Scientist: Which surface does this 63-residue minibinder cover? Its target is a DUF4390 domain-containing protein from Betaproteobacteria.

Target: MGLFLCSSIFAADNNLTIKNAEINSQFEAYFLNADFDLSFSEDLDEAIRKGIPINFIVEFELKKPRKYWFDEEVAKKSKEILLSYHALSRQFTLTESDNRLIAFDNLTQAKNELKKIKNWRIFDKSQIDDTDKYLAYLQVKLDQTKLPKQLQVDITTNQEWQLTSKQFQWMFVNKK

Starting binder: SALDRLIRALEEYAAEKLSQKNAAPPDTEEGALEAEYNGLQYANIMDLVRKLKRKRARRRRQQ

Backbone model:
């Protein structure tokens, strides 16, 4: 009986995993903090180092369950994070959709920053009822529509280039 | 195969970088920097293509 096939089970197919997520209030808004595990296959790591730009999309949803109807979409928010290598400066950059740009001397530093969502405003207090329970959803994935056009079709058949987290789901209860 | 299609797509992307390099205005500082950038990008993508072609050759010997 062969157990030598188990090496493929060691999360080889899950290169992006949400470890935790929490919602905290500040003033009149709610903010998300989250941590990911992120690893690139050897081929994707090399592609990034050779200048292939990779765009990630972070998608958040808040829904209110309804007993006899479809869940109500209370909030839906997304942001994009572009990871790119600039050959002239020899730097890796993370560019967020809100125009934040951070440069790093190596890919490991860029990946460490990419692994975190810090204080992302996702909804306002006016959008929820203090006494209700809500379902929160978070997912992070590679946005294939932002790849160079030559690469947009062919990457879908290569699993090492398909970076999508499982959807992370939790119950949000507004305390106080 | 999926690897054949990826190699072809990267070659097309590299060709775009080479075209951008050759189209950059040679007489301006901005044009010279653009040409250098696209030339480096071309070289880097072609290094990736060569690595993938070696991977493809290894797989074909094992079939």
């Amino acid at each position: 009986m062969g157990l030598f096939l188990c090496s493929s089970i060691f999360a080889a197919d899950n290169n992006l995993t949400i470890k935790n997520a929490e919602i905290n209030s500040q003033f009149e808004a709610y903010f998300l903090n989250a941590d990911f595990d992120l690893s690139f296959s050897e081929d994707l790591d090399e592609a990034i180092r050779k200048g292939i730009p990779i765009n990630f999309i972070v998608e958040f949803e808040l829904k209110k369950p309804r007993k006899y109807w479809f869940d109500e979409e209370v909030a839906k928010k997304s942001k994009e994070i572009l990871l790119s290598y600039h050959a002239l400066s020899r730097q890796f950059t993370l560019t967020e959709s809100d125009n934040r740009l951070i440069a790093f001397d190596n890919l490991t530093q860029a990946k460490n920053e990419l692994k975190k969502i810090k204080n992302w405003r996702i909804f306002d207090k006016s959008q929820i009822d203090d006494t209700d329970k809500y379902l929160a959803y978070l997912q992070v994935k590679l946005d294939q529509t932002k790849l160079p056009k030559q690469l947009q079709v062919d990457i879908t058949t290569n699993q090492e280039w398909q970076l999508t987290s499982k959807q992370f789901q939790w119950m949000f209860v507004n305390k106080k | 195969s999926a690897l054949d299609r990826l190699i072809r797509a990267l070659e097309e992307y590299a060709a775009e970088k080479l075209s951008q390099k050759n189209a950059a205005p040679p007489d301006t500082e901005e044009g010279a920097l653009e040409a250098e950038y696209n030339g480096l990008q071309y070289a880097n993508i072609m290094d990736l293509v060569r690595k993938l072609k070696r991977k493809r050759a290894r797989r074909r010997r094992q079939q």

Colleague: Its first helix lies across the target's Ile52, Pro148, Gln150, Leu151, Asp154 and Trp161. Its second runs from the target's Ala87 and Leu88, past Lys50, to the acidic Glu42, Asp43 and Glu46. All structures and binding changes here are computed, not measured in a lab.

Scientist: The first trial is Tyr37→Glu, in the binder's second helix, where tyrosine rests on the target's Leu88. What happens to affinity?

Colleague: Predicted affinity rises. Glu37 lies against the target's His86, Ala87 and Leu88 and hydrogen-bonds to the backbone of the latter two. A carboxylate suits exposed backbone amides, which may outweigh the contacts lost at the binder's Lys51. This becomes the best design so far, and each trial builds on whichever design holds that place.

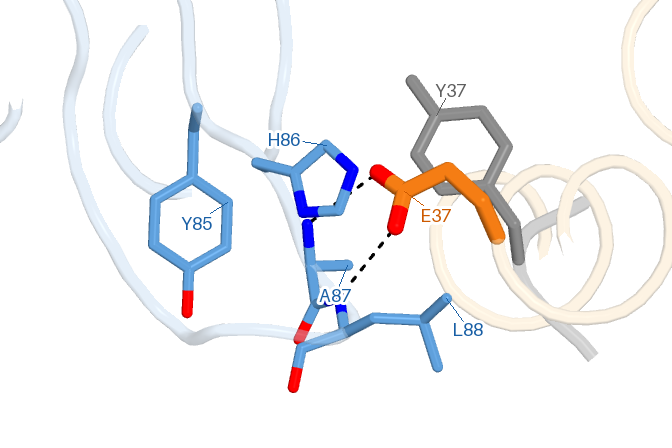
Tyr37→Glu beside the target's His86, Ala87 and Leu88, with the old side chain gray, the new one orange and target residues blue. Here and below, any dashes link polar atoms that lie close in one sampled model; the discussion ignores those that don't recur across predictions.

Scientist: Next come Arg5→Ala, Ala9→Leu and Tyr13→Thr in the first helix. Arg5 pairs with the target's Asp154, Ala9 touches its Leu151, and Tyr13 covers its Ile52, Pro148 and Gln150. What is the expected effect?

Colleague: They are expected to diminish binding greatly, and are dropped. Ala5 loses the salt bridge, Leu9 reaches the target's Trp161 as well as Leu151, and Thr13 keeps only Ile52. The binder shifts, and its Glu12 and Glu16 leave the target's Gln150. Losing the ring while crowding position 9 could explain it, though the effects are entangled.

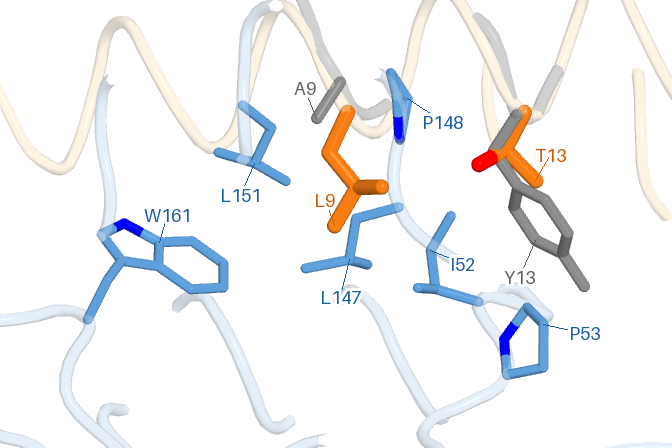
Ala9→Leu and Tyr13→Thr near the target's Ile52, Pro148, Leu151 and Trp161, with the old binder laid onto the new pose.

Scientist: Now Ala9→Gly, Asp47→Glu and Lys51→Tyr. Ala9 touches the target's Leu151, Asp47 pairs with its Lys50, and Lys51 pairs with its Glu46 while sitting near Lys50. Does binding go down?

Colleague: No, it is predicted to go up, and all three are carried forward. Gly9 only grazes the target, and Glu47 keeps the salt bridge. Tyr51 lies on the target's Asp43 and Glu46 and hydrogen-bonds to Glu42 and Asp43. Removing repulsion from Lys50 while adding a ring may help, but no substitution earns the credit alone.

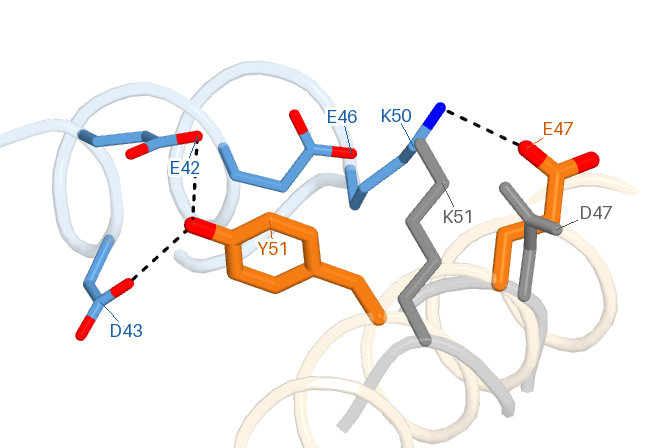
Lys51→Tyr and Asp47→Glu with the target's Glu42, Asp43, Glu46 and Lys50.

Scientist: The binder's Glu47 forms that salt bridge with the target's Lys50. What does Glu47→Met do to affinity?

Colleague: Modelled affinity holds about steady, so Glu47 stays. Methionine still lies against Lys50, suggesting the charge pair is dispensable.

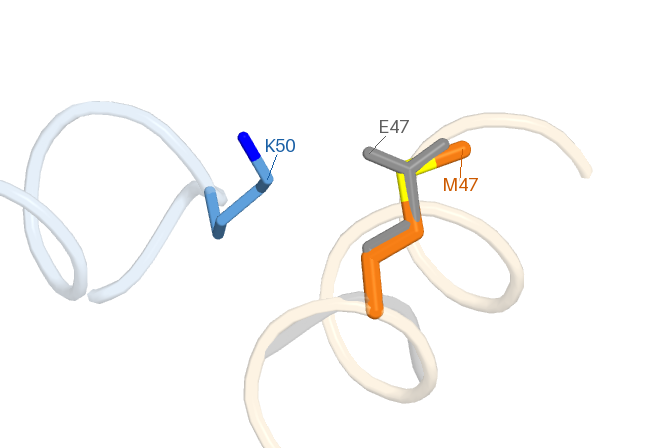
Glu47→Met beside the target's Lys50.

Scientist: What should I expect from Tyr13→Asn, where the ring spans the target's Ile52, Pro148 and Gln150?

Colleague: It is expected to weaken binding, so tyrosine remains. Asn13 reaches only Pro148. A short polar side chain probably cannot cover this largely nonpolar patch.

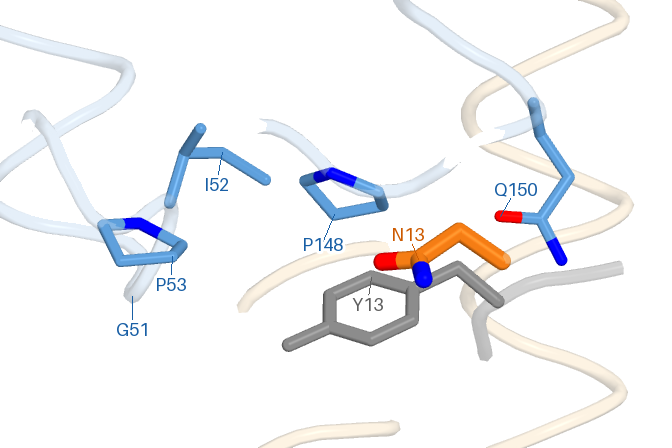
Tyr13→Asn near the target's Ile52, Pro148 and Gln150.

Scientist: Take Tyr13→Glu, on that same patch, with Leu40→Lys, where leucine meets the target's Ala87 and Leu88. Does binding fall?

Colleague: Yes, predicted binding falls sharply, and neither is kept. Glu13 touches only Pro148, and the binder's Glu16 loses its hydrogen bond to the target's Gln150. Lys40 retains leucine's partners. The missing ring probably hurts again, though either new charge beside nonpolar surface could add to the cost.

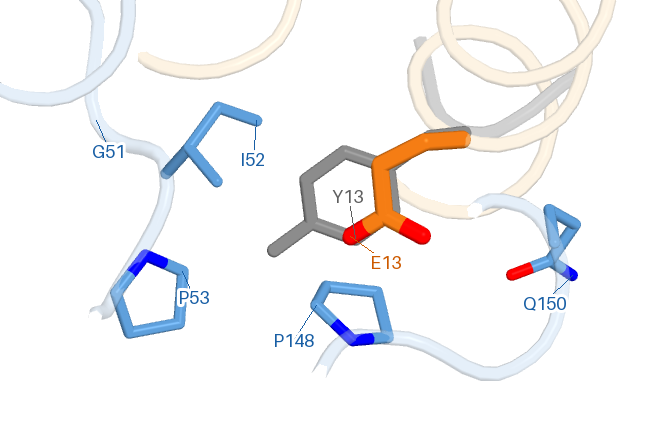
Tyr13→Glu near the target's Ile52, Pro148 and Gln150.

Scientist: Late in the second helix, Lys55 forms salt bridges with the target's Asp43 and Glu160. How does affinity respond to Lys55→Leu?

Colleague: Computed affinity falls, so lysine stays. Leu55 finds no lasting partner, and the binder's Leu6 and Leu48 also lose contacts. A long, positive side chain seems suited to linking those acids.

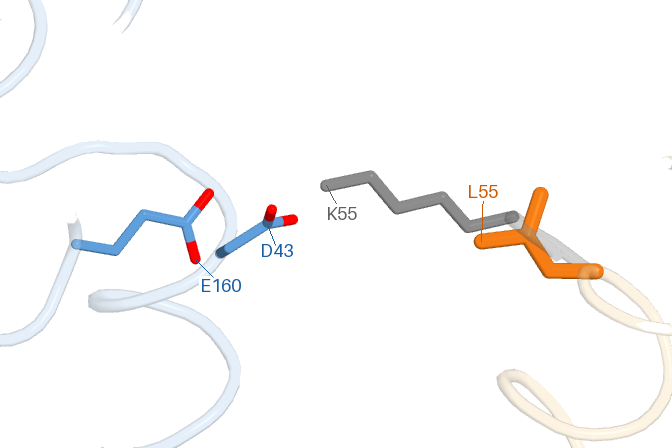
Lys55→Leu with the target's Asp43 and Glu160.

Scientist: Suppose Lys55→Leu comes with Leu6→His. Leu6 rests on the target's Trp161, with a backbone hydrogen bond to Asp154. What is the expected effect?

Colleague: The pair is expected to diminish binding and is set aside. His6 stays on Trp161 and hydrogen-bonds to the target's Glu160, but Leu55 again lacks a partner. The lost lysine seems explanation enough.

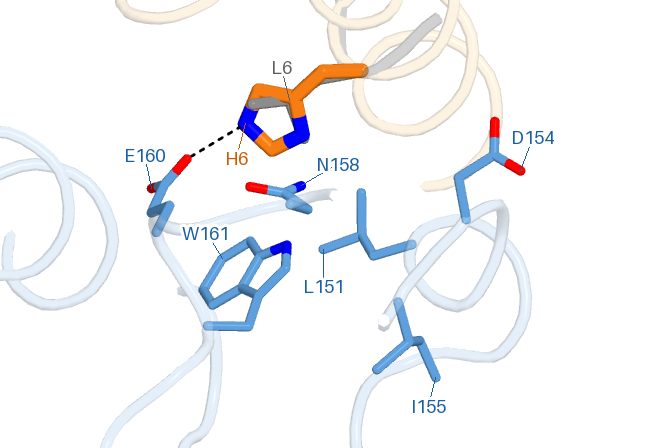
Leu6→His near the target's Asp154, Glu160 and Trp161.

Scientist: Arg5 forms a salt bridge with the target's Asp154. After Arg5→Pro, does binding go down?

Colleague: No, it stays roughly level in the prediction, and Arg5 is retained. Proline merely brushes Asp154, so that bridge apparently adds little. Proline is also often tolerated near the start of a helix.

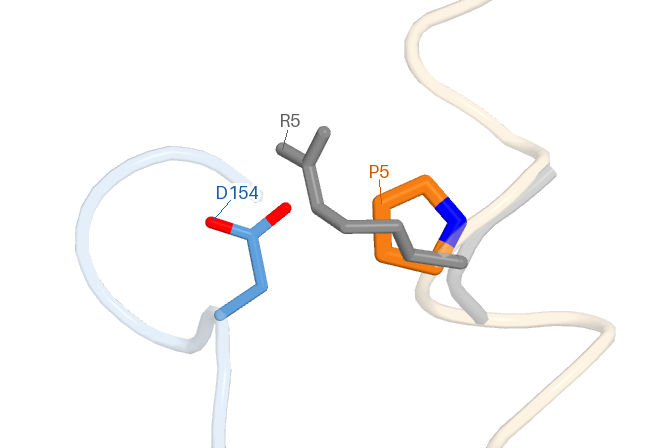
Arg5→Pro beside the target's Asp154.

Scientist: Next are Glu36→Lys, Glu37→Asp and Arg59→Lys. Glu36 touches the target's Leu88, Glu37 bonds to its backbone at Ala87 and Leu88, and Arg59 grazes its Glu160. What happens to affinity?

Colleague: Predicted affinity holds about steady, and none is adopted. Lys36 and Asp37 both touch Leu88, while Lys59 has no stable contact. The backbone hydrogen bonds vanish, so they may be less important than they first looked, unless another change compensates.

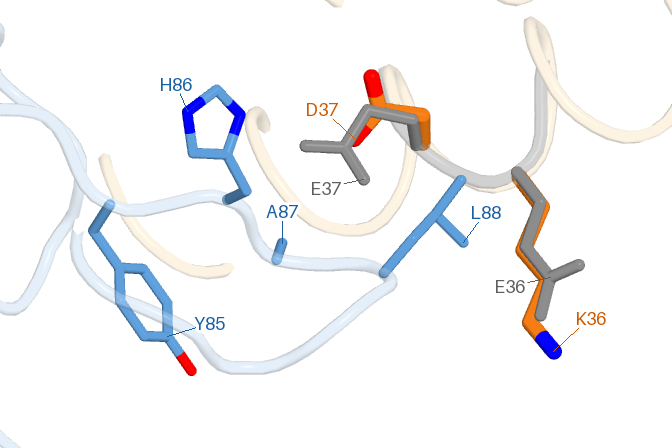
Glu37→Asp and Glu36→Lys near the target's His86, Ala87 and Leu88.

Scientist: Glu30, in the second helix, has no lasting contact with the target. What is expected of Glu30→Arg?

Colleague: Essentially no effect on binding is expected, so Glu30 stays. Arginine finds no partner either, probably leaving the charge here unimportant, although the binder's Leu33 now touches the target's Leu88.

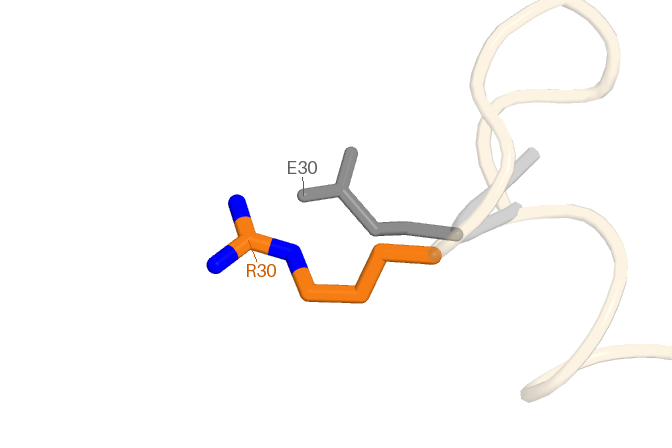
Glu30→Arg, with no target residue close enough to be drawn.

Scientist: Consider Leu6→Glu and Asn44→Thr. Leu6 lies on the target's Trp161, and Asn44 on its Lys50. Does binding drop?

Colleague: No, modelled binding stays about level, and neither is kept. Glu6 still meets Trp161 but sits near the target's like-charged Glu160. Thr44 hydrogen-bonds to the backbone of Lys50, and the binder's Gln41 to that of the target's Tyr85. Gains and repulsion may cancel.

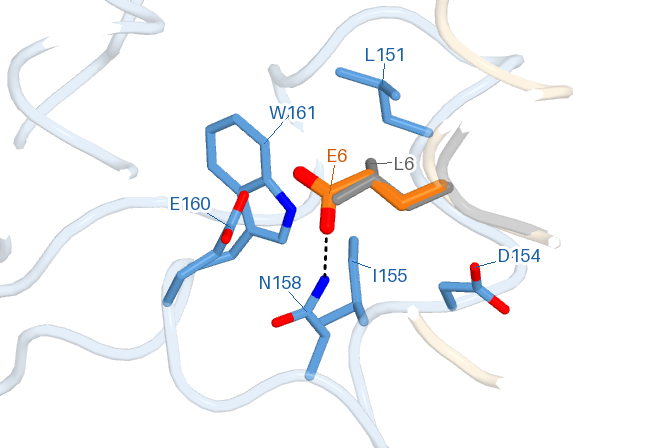
Leu6→Glu near the target's Glu160 and Trp161.

Scientist: Gly9 grazes the target's Gln150 and Leu151, and Glu12 lies against Gln150. What do Gly9→Val and Glu12→Ser do to affinity?

Colleague: Affinity is predicted to fall, so both are discarded. Val9 presses on Gln150 and Leu151, while Ser12 hardly reaches Gln150. Valine may crowd a close approach, or serine may be too short; this trial cannot separate them.

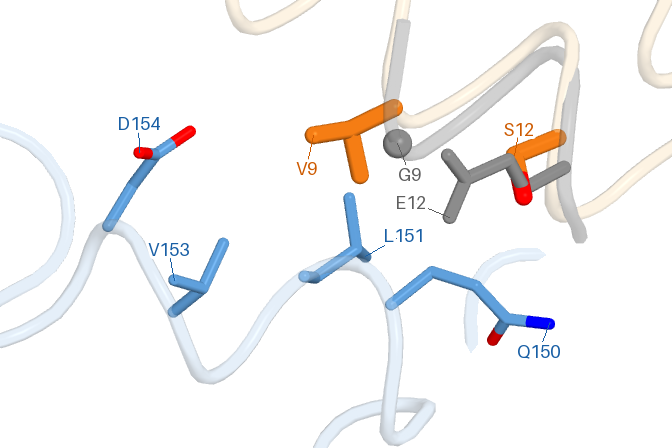
Gly9→Val and Glu12→Ser beside the target's Gln150 and Leu151.

Scientist: What about Leu6→His with Glu47→Leu, where the old residues meet the target's Trp161 and Lys50, respectively?

Colleague: They are expected to leave binding much the same, and are not carried forward. His6 again touches Trp161 and bonds to the target's Glu160, while Leu47 lies on Lys50 without a salt bridge. Both positions appear tolerant.

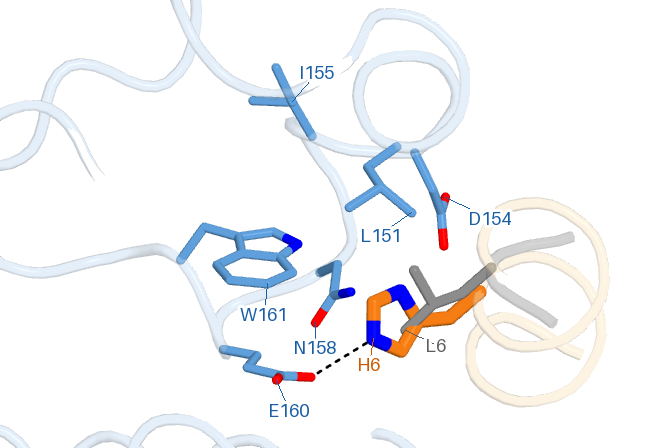
Leu6→His with the target's Asp154, Glu160 and Trp161.

Scientist: Now Leu10→Val and Leu52→Phe. Leu10 touches the target's Ile52 and Leu151, while the binder's Leu52 has no steady partner. Does binding go down?

Colleague: No, the prediction has it going up, making this the best design so far. Val10 only skims Leu151, while Phe52 reaches the target's Asp43. The smaller and larger side chains may together seat the helices better, but the contacts alone do not explain the gain.

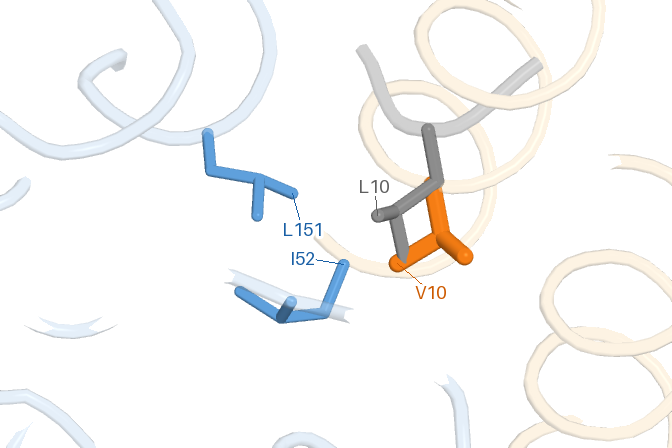
Leu10→Val near the target's Ile52 and Leu151.

Scientist: Then come Leu48→Trp, Lys55→Asp and Arg59→Lys. Leu48 nestles among the target's Glu46, Ala47, Lys50 and Ile52, Lys55 links its Asp43 and Glu160, and Arg59 has no stable contact. What happens to affinity?

Colleague: Predicted affinity falls steeply, and all are dropped. Trp48 adds contact with the target's Trp161, but Asp55 and Lys59 have no steady partners. The binder's Tyr13 leaves the target's Ile52, and hydrogen bonds from the binder's Glu16 and Tyr51 are lost. An acid near the target's acids is probably unfavorable, and tryptophan's bulk may disturb the fit.

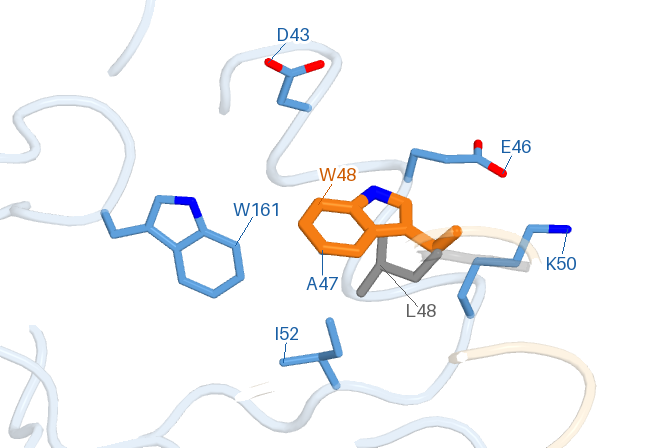
Leu48→Trp among the target's Glu46, Ala47, Lys50, Ile52 and Trp161.

Scientist: Which design is best overall?

Colleague: The one carrying Ala9→Gly, Leu10→Val, Tyr37→Glu, Asp47→Glu, Lys51→Tyr and Leu52→Phe. It is predicted to bind far better than the starting binder, with a confidently modelled interface.

Final binder: SALDRLIRGVEEYAAEKLSQKNAAPPDTEEGALEAEENGLQYANIMELVRYFKRKRARRRRQQ

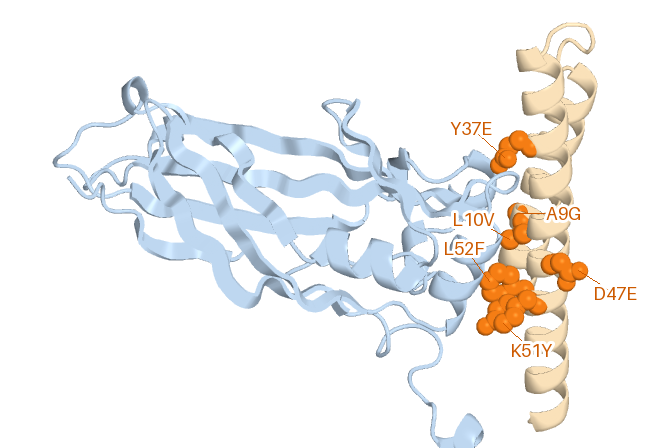
The final complex, with the target pale blue, the binder pale orange and side chains that differ from the start as orange spheres.

Scientist: So what does this target want from a binder?

Colleague: The predictions most clearly favor the binder's Tyr13, a broad ring over the target's Ile52, Pro148 and Gln150, and Lys55, a positive charge between the target's Asp43 and Glu160. They also favor glutamate over tyrosine at binder position 37, beside the target's Ala87 and Leu88.

With less certainty, since these changed in groups, they favor small residues at binder positions 9 and 10, aromatics at 51 and 52 by the acidic patch, leucines at 40 and 48, and Glu12 beside the target's Gln150. Positions 5, 6, 30 and 47 look flexible. The predictions argue against short or acidic replacements at 13, losing the positive charge at 55 and, more tentatively, added bulk at 9 or 48.